# Nanobody design against the ATP-dependent Clp protease ATP-binding subunit ClpB

Target, ClpB from Eubacteriales (possibly a single domain): MVLFKSRYEKELDALMTKIDMNMSNNYKDNAQADFQELESRFTEMKEQGRLKEKTCLYYENRVSDYREKLKGYTHKDQKPYWT

Starting nanobody, numbered sequentially along the chain: QVQLVESGGGLVQAGGSLRLSCAVSGRTDSTALVGWFRQAPGKEREFVATIVWYDEQTLYADSVKGRFTISRDTAKNMVFLQMNSLKIEDTALYYCAVIRTPGLLDFRQPKDYSYWGQGTQVTVSS

Co-folded model of the target and the binder:
């Protein structure tokens, strides 16, 4: 296992930390926004060849885990308002 | 590996102040969090405060918000807990702890922190 992280890996980890902080605070909208940024930056880094294959797999799994966790943390399917 | 050494504990009167320090050695990167927990005799370890190393975002337990302030000094690799308006119920062994690797963690939960110090005793007297 490589213990040294590139600046790209550090950026992705910082985004994951933001999501976790917002979830720890129960700030749903902020957590969702940070996750969208995580997805966008990860996709960009993959397309630009910034990440080795093993590293890509690691973050793909993390993004998938976040996607599943945050699915129930949104009200996109549930649109009751005021009445 | 990450090593943590707490200091600054002691005996203080209720209403007084105390500043705890946590020296962090070993590999720390910009994504780490350093938090404080406390444990009184016969009680479970309780979350106090945590700080994100790279941007200084903080999270506090409700019982200490407004009285305690967590901060960090990257040049010295130190995290501090400034404790003001101390109460008898603040008496506990205070631990610092580190999360090195993010990912679906609850920063209030002791089980999500990977490295722990030995603790420093804070005793608040009337």
């Amino acid at each position: 296992m490589v213990l040294f992280k590139s600046r790209y890996e550090k950026e992705l980890d910082a985004l994951m930390t933001k999501i976790d902080m917002n979830m720890s605070n129960n700030y749903k909208d902020n957590a969702q926004a940070d996750f969208q940024e995580l997805e966008s930056r990860f996709t960009e880094m993959k397309e630009q060849g910034r990440l080795k294959e093993k590293t890509c797999l690691y973050y793909e799994n993390r993004v998938s885990d976040y996607r599943e966790k945050l699915k129930g943390y949104t009200h996109k399917d549930q649109k009751p308002y005021w009445t | 590996q990450v090593q943590l050494v707490e200091s600054g504990g002691g005996l203080v009167q209720a209403g007084g102040s105390l500043r705890l320090s946590c020296a962090v050695s070993g590999r720390t990167d910009s994504t780490a969090l350093v938090g404080w927990f406390r444990q009184a005799p016969g009680k479970e370890r309780e979350f106090v405060a945590t700080i994100v190393w790279y941007d200084e975002q903080t999270l506090y337990a409700d019982s200490v918000k407004g009285r305690f302030t967590i901060s960090r000094d990257t040049a010295k690799n130190m995290v501090f807990l400034q404790m003001n308006s101390l109460k008898i119920e603040d008496t506990a062994l205070y631990y610092c702890a580190v999360i090195r690797t993010p990912g679906l963690l609850d920063f209030r939960q002791p089980k999500d922190y990977s490295y722990w110090g030995q603790g420093t005793q804070v005793t608040v007297s009337s």

All structures and binding effects here come from computation rather than measurement.

## Trial 1: Tyr54Glu, Leu59Thr, Leu105Ser

What happens to the starting design, our first reference, when two CDR2 residues and one in CDR3 become more polar?

Result: The variant is a poorer predicted binder. Glu54 still rests on target Ala14, and Ser105 adds a backbone hydrogen bond to target Ser24. However, Thr59 only grazes target Met21, which leucine covered, and binder Phe107 loses target Thr17 and Asp20. Reduced nonpolar packing may be the cost.

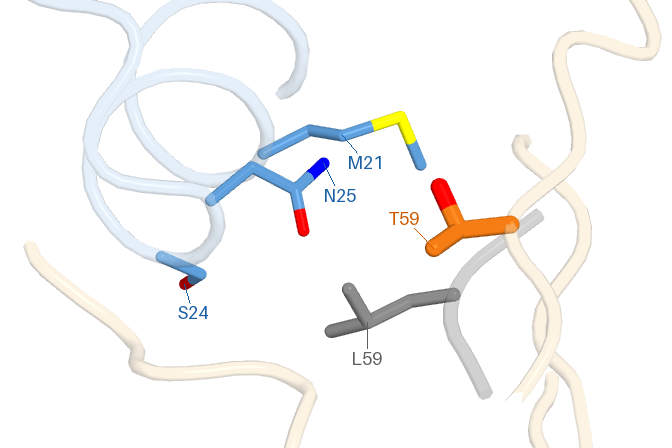
Leu59Thr near target Met21, Ser24 and Asn25, with the old side chain gray, the new one orange and target residues blue. The close-ups each come from a single predicted structure, whose polar contacts are dashed; the discussion ignores those that don't recur across predictions.

## Trial 2: Leu105Phe, Phe107Ile

What if CDR3 carries its aromatic ring at 105 instead of 107?

Result: The pair is expected to hurt. Position 105 loses its backbone hydrogen bond to target Asp20, as does binder Gly103 to target Arg62. Ile107 keeps target Asp20, Met21 and Ser24 but no longer reaches Thr17.

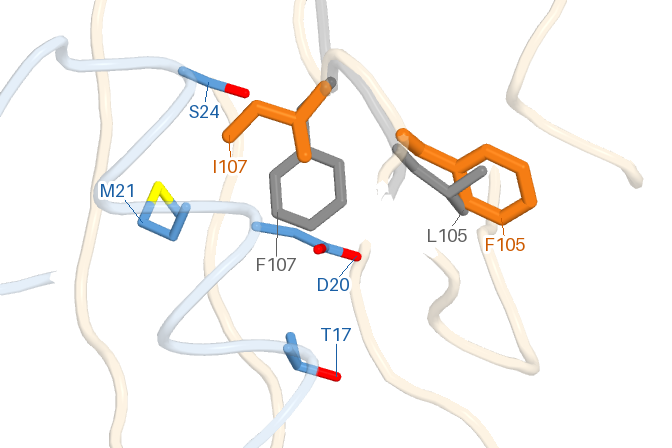
Phe107Ile and Leu105Phe beside target Thr17, Asp20, Met21 and Ser24.

## Trial 3: Gln57Gly, Gly103Asn, Leu105Phe

How does Phe105 fare when CDR2 gains a glycine and CDR3 loses one?

Result: This is a better predicted binder and becomes the reference. Asn103 and Phe105 both keep backbone hydrogen bonds to target Asp20. The contacts do not explain the gain: 103 loses its bond to target Arg62, and Gly57 hardly reaches target Met21.

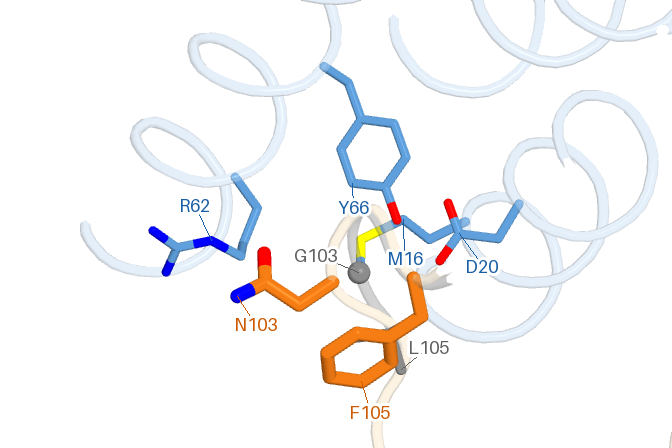
Gly103Asn and Leu105Phe with target Met16, Asp20, Arg62 and Tyr66.

## Trial 4: Arg27Gln, Thr50Asp, Thr101Val

What does one swap in each CDR do?

Result: The set is predicted to be severely damaging, and no reliable complex emerges. In the reference, Arg27 hydrogen-bonds to the backbone of target Leu3 and Thr101 to target Lys5. Valine lacks threonine's hydroxyl, and Asp50 brings charge near target Met21. Any of the three could be responsible.

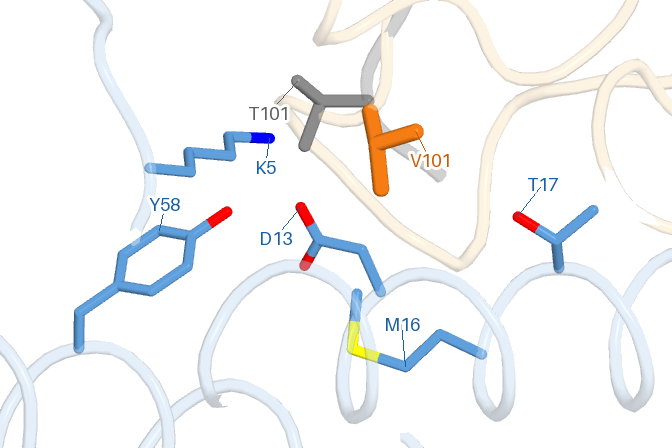
Thr101Val laid onto the earlier pose, with target Lys5, Asp13, Met16, Thr17 and Tyr58.

## Trial 5: Ala32Arg, Pro102Leu

How do larger side chains in CDR1 and CDR3 fare?

Result: A much weaker binder is expected, with no dependable pose. Pro102 had nestled against target Asp13, Met16 and Thr17, and Ala32 lay near that threonine. Arginine may crowd the spot, or the loop may need proline's rigidity.

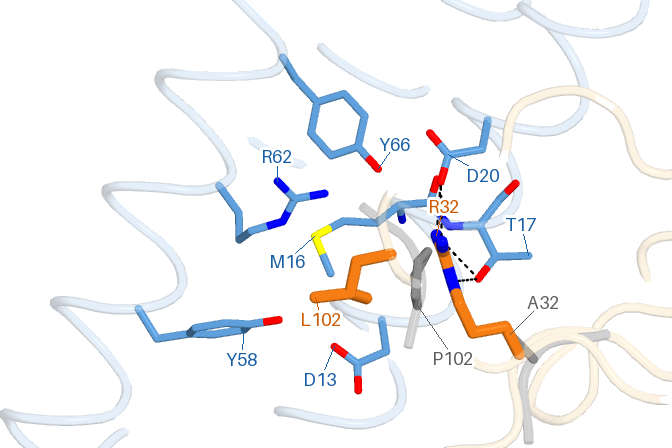
Pro102Leu and Ala32Arg with target Asp13, Met16, Thr17, Asp20, Tyr58, Arg62 and Tyr66.

## Trial 6: Leu59Ser, Arg108Trp

What about a small residue in CDR2 and a large ring in CDR3?

Result: These swaps are expected to hurt badly. Trp108 settles on target Ser24, which arginine only brushed, but Ser59 gives up leucine's packing on target Asn25. Binder Leu104 also loses target Asp65. Such modest changes hardly account for the size of the drop.

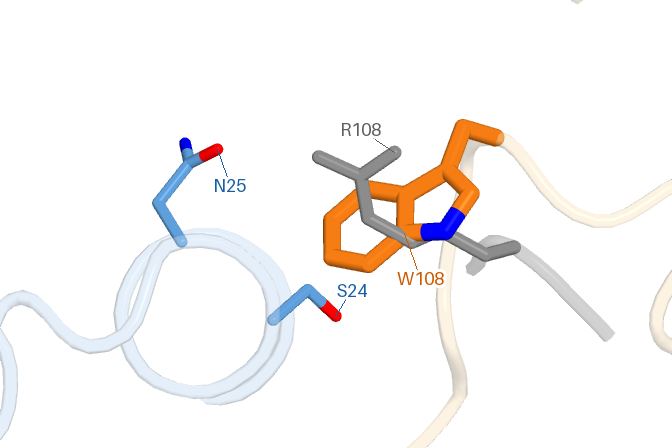
Arg108Trp beside target Ser24 and Asn25.

## Trial 7: Asp29His, Leu59Arg, Leu104Ile

What follows from changing two charges and moving a leucine's branch point?

Result: The variant is a far poorer predicted binder, and its pose shifts. His29 and Arg59 gain hydrogen bonds to target Lys5 and Asn22, respectively. Yet Ile104 merely skims target Lys69, whereas leucine lay against Asp65, Tyr66 and Lys69 and made backbone bonds to Asp20 and Tyr66. Branching near the backbone may fit poorly here.

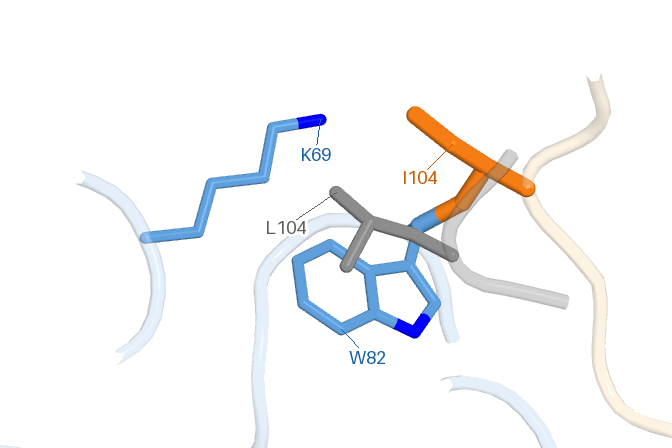
Leu104Ile with target Lys69 and Trp82, the old binder laid onto the new pose.

## Trial 8: Gly57Asn, Thr101Phe

How does the design respond to an amide in CDR2 and a ring in CDR3?

Result: The prediction is for a much weaker binder. Asn57 gains packing on target Met21, but Phe101 loses threonine's hydrogen bond to target Lys5 and finds no lasting partner. As in trial 4, removing this small polar side chain is a plausible cause.

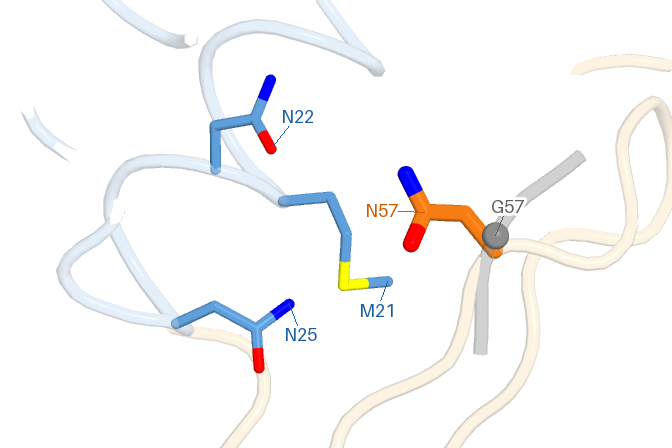
Gly57Asn near target Met21, Asn22 and Asn25.

## Trial 9: Thr58Ser, Pro102Asp

What if CDR2 sheds a methyl group and CDR3 gains an acid?

Result: This is predicted to be highly damaging. The pose moves, neither new residue holds the target, and binder Leu104 loses its backbone bonds to target Asp20 and Tyr66. Aspartate seems ill suited to proline's place beside acidic Asp13 and nonpolar Met16 of the target.

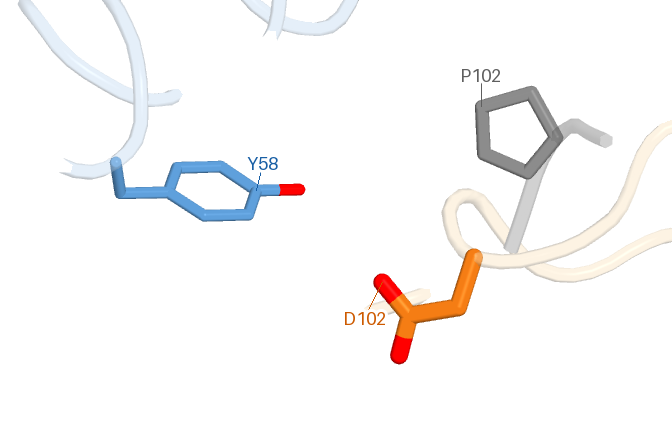
Pro102Asp with target Tyr58, the old binder laid onto the new pose.

## Trial 10: Phe107Ile, Arg108Asn

What comes of shrinking two neighbors in CDR3?

Result: The binder is expected to be weaker. Ile107 trades target Thr17 for packing on Ser24 and keeps its backbone bond there. Asn108 loses even arginine's faint contact with target Ser24 and Asn25. Neither swap can be singled out.

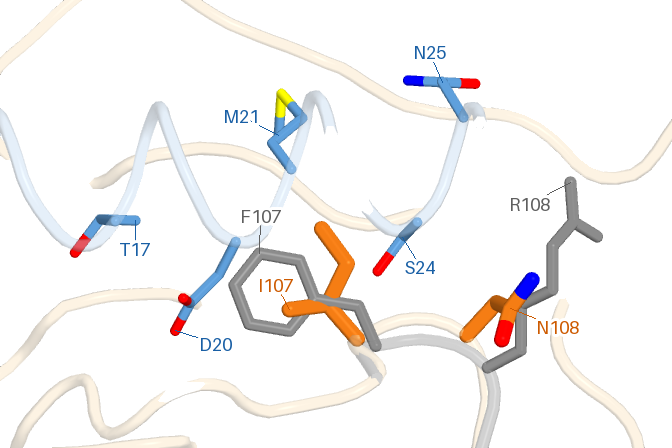
Phe107Ile and Arg108Asn with target Thr17, Asp20, Met21, Ser24 and Asn25.

## Trial 11: Leu59Met, Asn103Val, Phe107His

How does a methionine in CDR2 combine with valine and histidine in CDR3?

Result: Together they are expected to hurt severely, leaving no trustworthy pose. Valine could distort the backbone that bonds to target Asp20, and polar histidine may cover target Met21 less well than phenylalanine. Both explanations are conjecture.

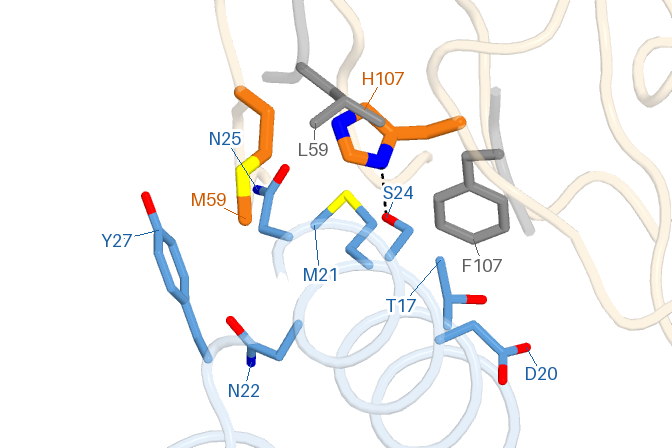
Phe107His and Leu59Met with target Thr17, Asp20, Met21, Asn22, Ser24, Asn25 and Tyr27.

## Trial 12: Ser30Thr, Thr58Ser

What does adding a methyl group in CDR1 and removing one in CDR2 do?

Result: It gives a poorer predicted binder. Thr30 now leans on target Lys5, while Ser58 loses its light touch on target Met21 and Asn25. Binder Leu104 and Phe107 let go of target Asp65 and Asp20, respectively, which may outweigh the new packing.

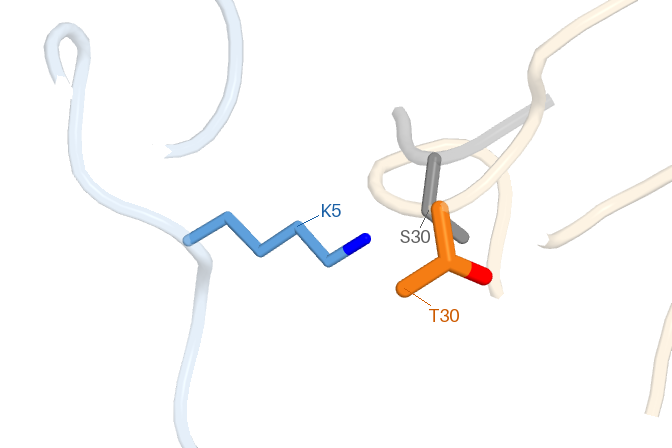
Ser30Thr beside target Lys5.

## Trial 13: Leu59Ser, Leu104Phe, Arg108Trp

What happens when the swaps of trial 6 are joined by phenylalanine at 104?

Result: The trio is predicted to be advantageous and becomes the reference. Only Leu104Phe separates it from trial 6, so that swap makes the difference in this setting. The ring lies against target Asp65, Tyr66 and Lys69, perhaps filling the site better than leucine. It keeps the backbone bond to Asp20, though not to Tyr66. Binder Ala32 and Leu33 also close onto target Thr17.

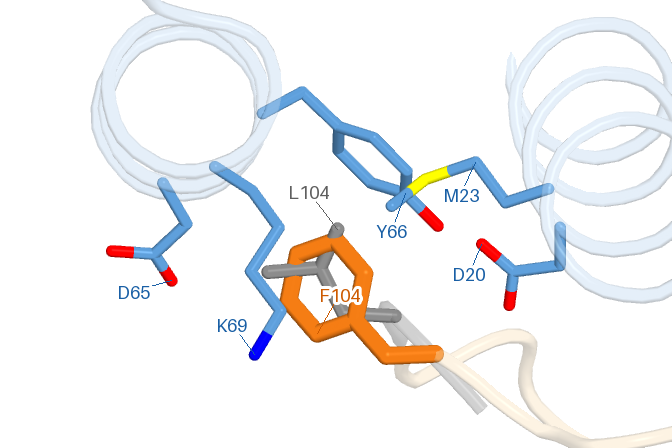
Leu104Phe with target Asp20, Met23, Asp65, Tyr66 and Lys69.

## Trial 14: Gly57Gln, Phe107Ile

How does isoleucine at 107 fare when the original glutamine returns to 57?

Result: This is expected to be a stronger binder, and both swaps enter the reference. Gln57 spans target Lys18 and Met21, and binder Ser59 now hydrogen-bonds to target Asn25. Ile107 loses Asn25 but holds Met21 and Ser24. It also appeared in the setbacks of trials 2 and 10, so its value may depend on its neighbors.

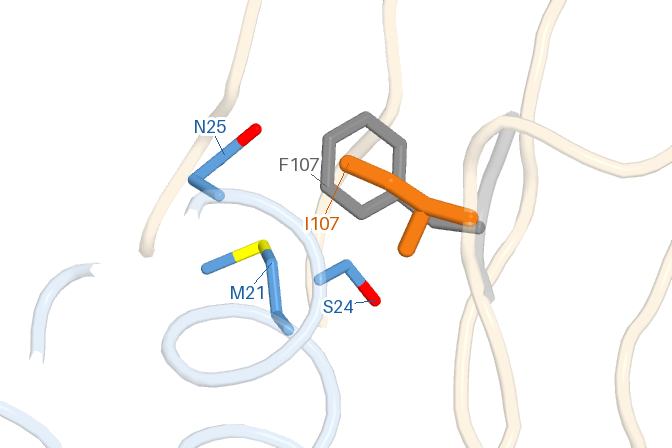
Phe107Ile with target Met21, Ser24 and Asn25.

## Trial 15: Tyr54Arg, Thr101Gln, Phe104Trp

What follows from a positive charge in CDR2 and two bigger residues in CDR3?

Result: A far poorer predicted binder emerges, in a shifted pose. Arg54 extends from target Lys10 to Glu11 and Ala14, and Trp104 keeps phenylalanine's partners, but binder Asn103 loses a hydrogen bond to target Arg62. Extra bulk at 101 or 104 may displace the loop.

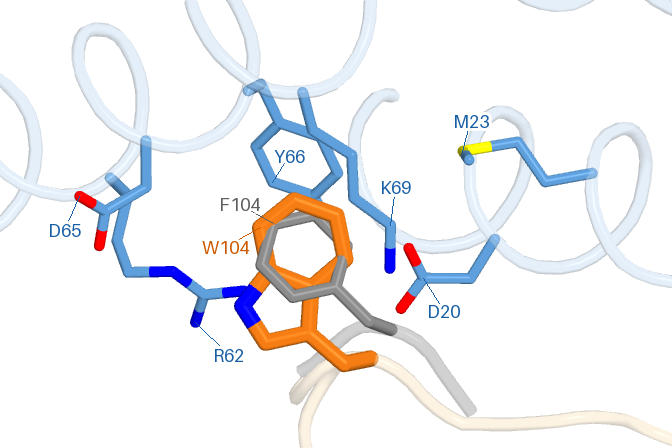
Phe104Trp with target Asp20, Met23, Arg62, Asp65, Tyr66 and Lys69.

## Trial 16: Asp55Glu, Phe104Tyr

What do an extra methylene in CDR2 and a hydroxyl in CDR3 change?

Result: They are expected to hurt. Glu55 preserves the salt bridge to target Lys18, although its packing moves to Ala14. Tyr104 loses target Asp65, perhaps because the hydroxyl changes how the ring sits.

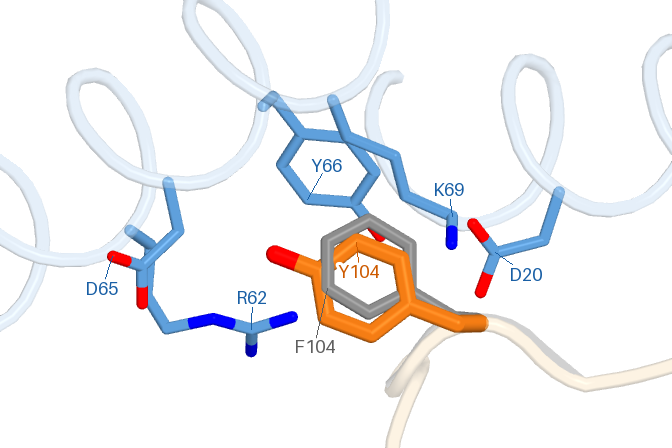
Phe104Tyr with target Asp20, Arg62, Asp65, Tyr66 and Lys69.

## Trial 17: Arg27Gly, Leu33Ser, Tyr54Thr

What if three side chains in CDR1 and CDR2 are trimmed?

Result: A weaker binder is expected. Ser33 and Thr54 scarcely reach target Thr17 and Lys10, where their predecessors packed, and Gly27 has no stable partner. A new salt bridge from binder Asp29 to target Lys10 apparently cannot compensate.

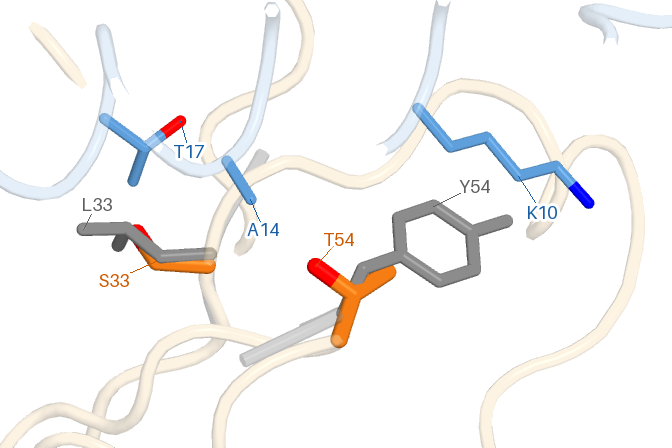
Tyr54Thr and Leu33Ser with target Lys10, Ala14 and Thr17.

## Trial 18: Tyr54Phe, Asp55Asn

What happens when CDR2 gives up a hydroxyl and a charge?

Result: The pair is predicted to be very damaging. Neutral Asn55 cannot keep the salt bridge to target Lys18. Phe54 moves from target Lys10 to Ala14, Thr17 and Lys18, as binder Val52 and Leu33 lose contacts there. Either change could contribute.

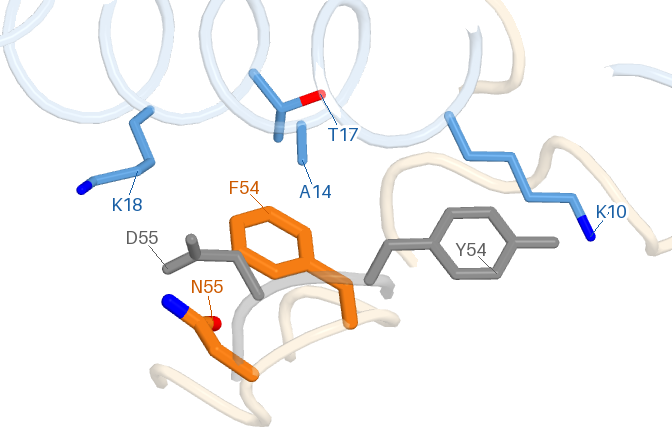
Tyr54Phe and Asp55Asn with target Lys10, Ala14, Thr17 and Lys18.

## Trial 19: Leu33Arg, Phe104Tyr

How does tyrosine at 104 fare alongside an arginine in CDR1?

Result: This is a much poorer predicted binder, with no credible pose. Tyr104 still allowed a complex in trial 16, so suspicion falls on Arg33, which puts a long, charged side chain where leucine met target Thr17.

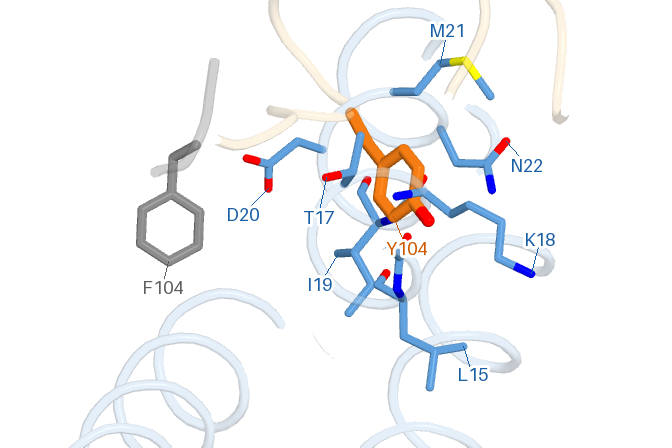
Phe104Tyr laid onto the earlier pose, with target Ala14, Leu15 and Thr17 through Asn22.

## What this target wants from a binder

The best design comes from trial 14 and is a far better predicted binder than the start, with a confidently modelled interface. It carries Leu59Ser, Gly103Asn, Leu104Phe, Leu105Phe, Phe107Ile and Arg108Trp.

Final sequence: QVQLVESGGGLVQAGGSLRLSCAVSGRTDSTALVGWFRQAPGKEREFVATIVWYDEQTSYADSVKGRFTISRDTAKNMVFLQMNSLKIEDTALYYCAVIRTPNFFDIWQPKDYSYWGQGTQVTVSS

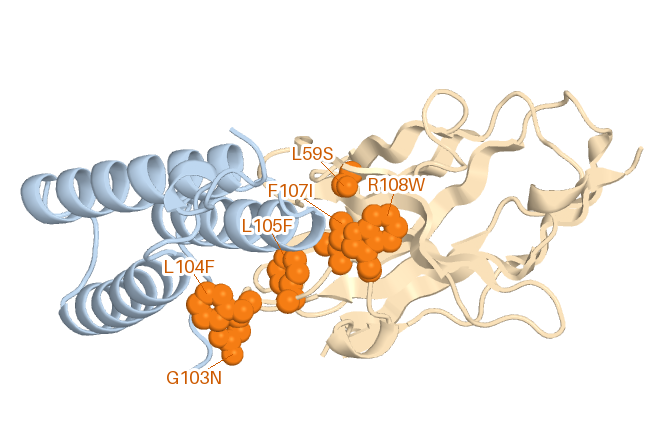
The final complex, with the target pale blue, the binder pale orange and side chains that differ from the start as orange spheres.

The predictions favor a CDR3 that lies along the target's helices, with backbone bonds from binder positions 103 to 105 to target Asp20 and from 105 and 107 to target Ser24. Phenylalanine at 104, against target Asp65, Tyr66 and Lys69, has the clearest support. Pro102 suits target Met16 and Thr17, while nonpolar residues at 105 and 107 cover the stretch from Thr17 to Ser24.

They also favor nonpolar Ala32, Leu33 and Val52 around target Thr17, Tyr54 on target Lys10, and an acid at 55 facing target Lys18. Binder Gln57 and Ser59 cover target Met21, and Ser59 and Trp108 hydrogen-bond to target Asn25.

The predictions disfavor designs that replace Thr101 or Pro102, put arginine at 32 or 33, neutralize Asp55, or use isoleucine, tyrosine or tryptophan at 104. Those swaps all came with others, so the warnings remain inferences.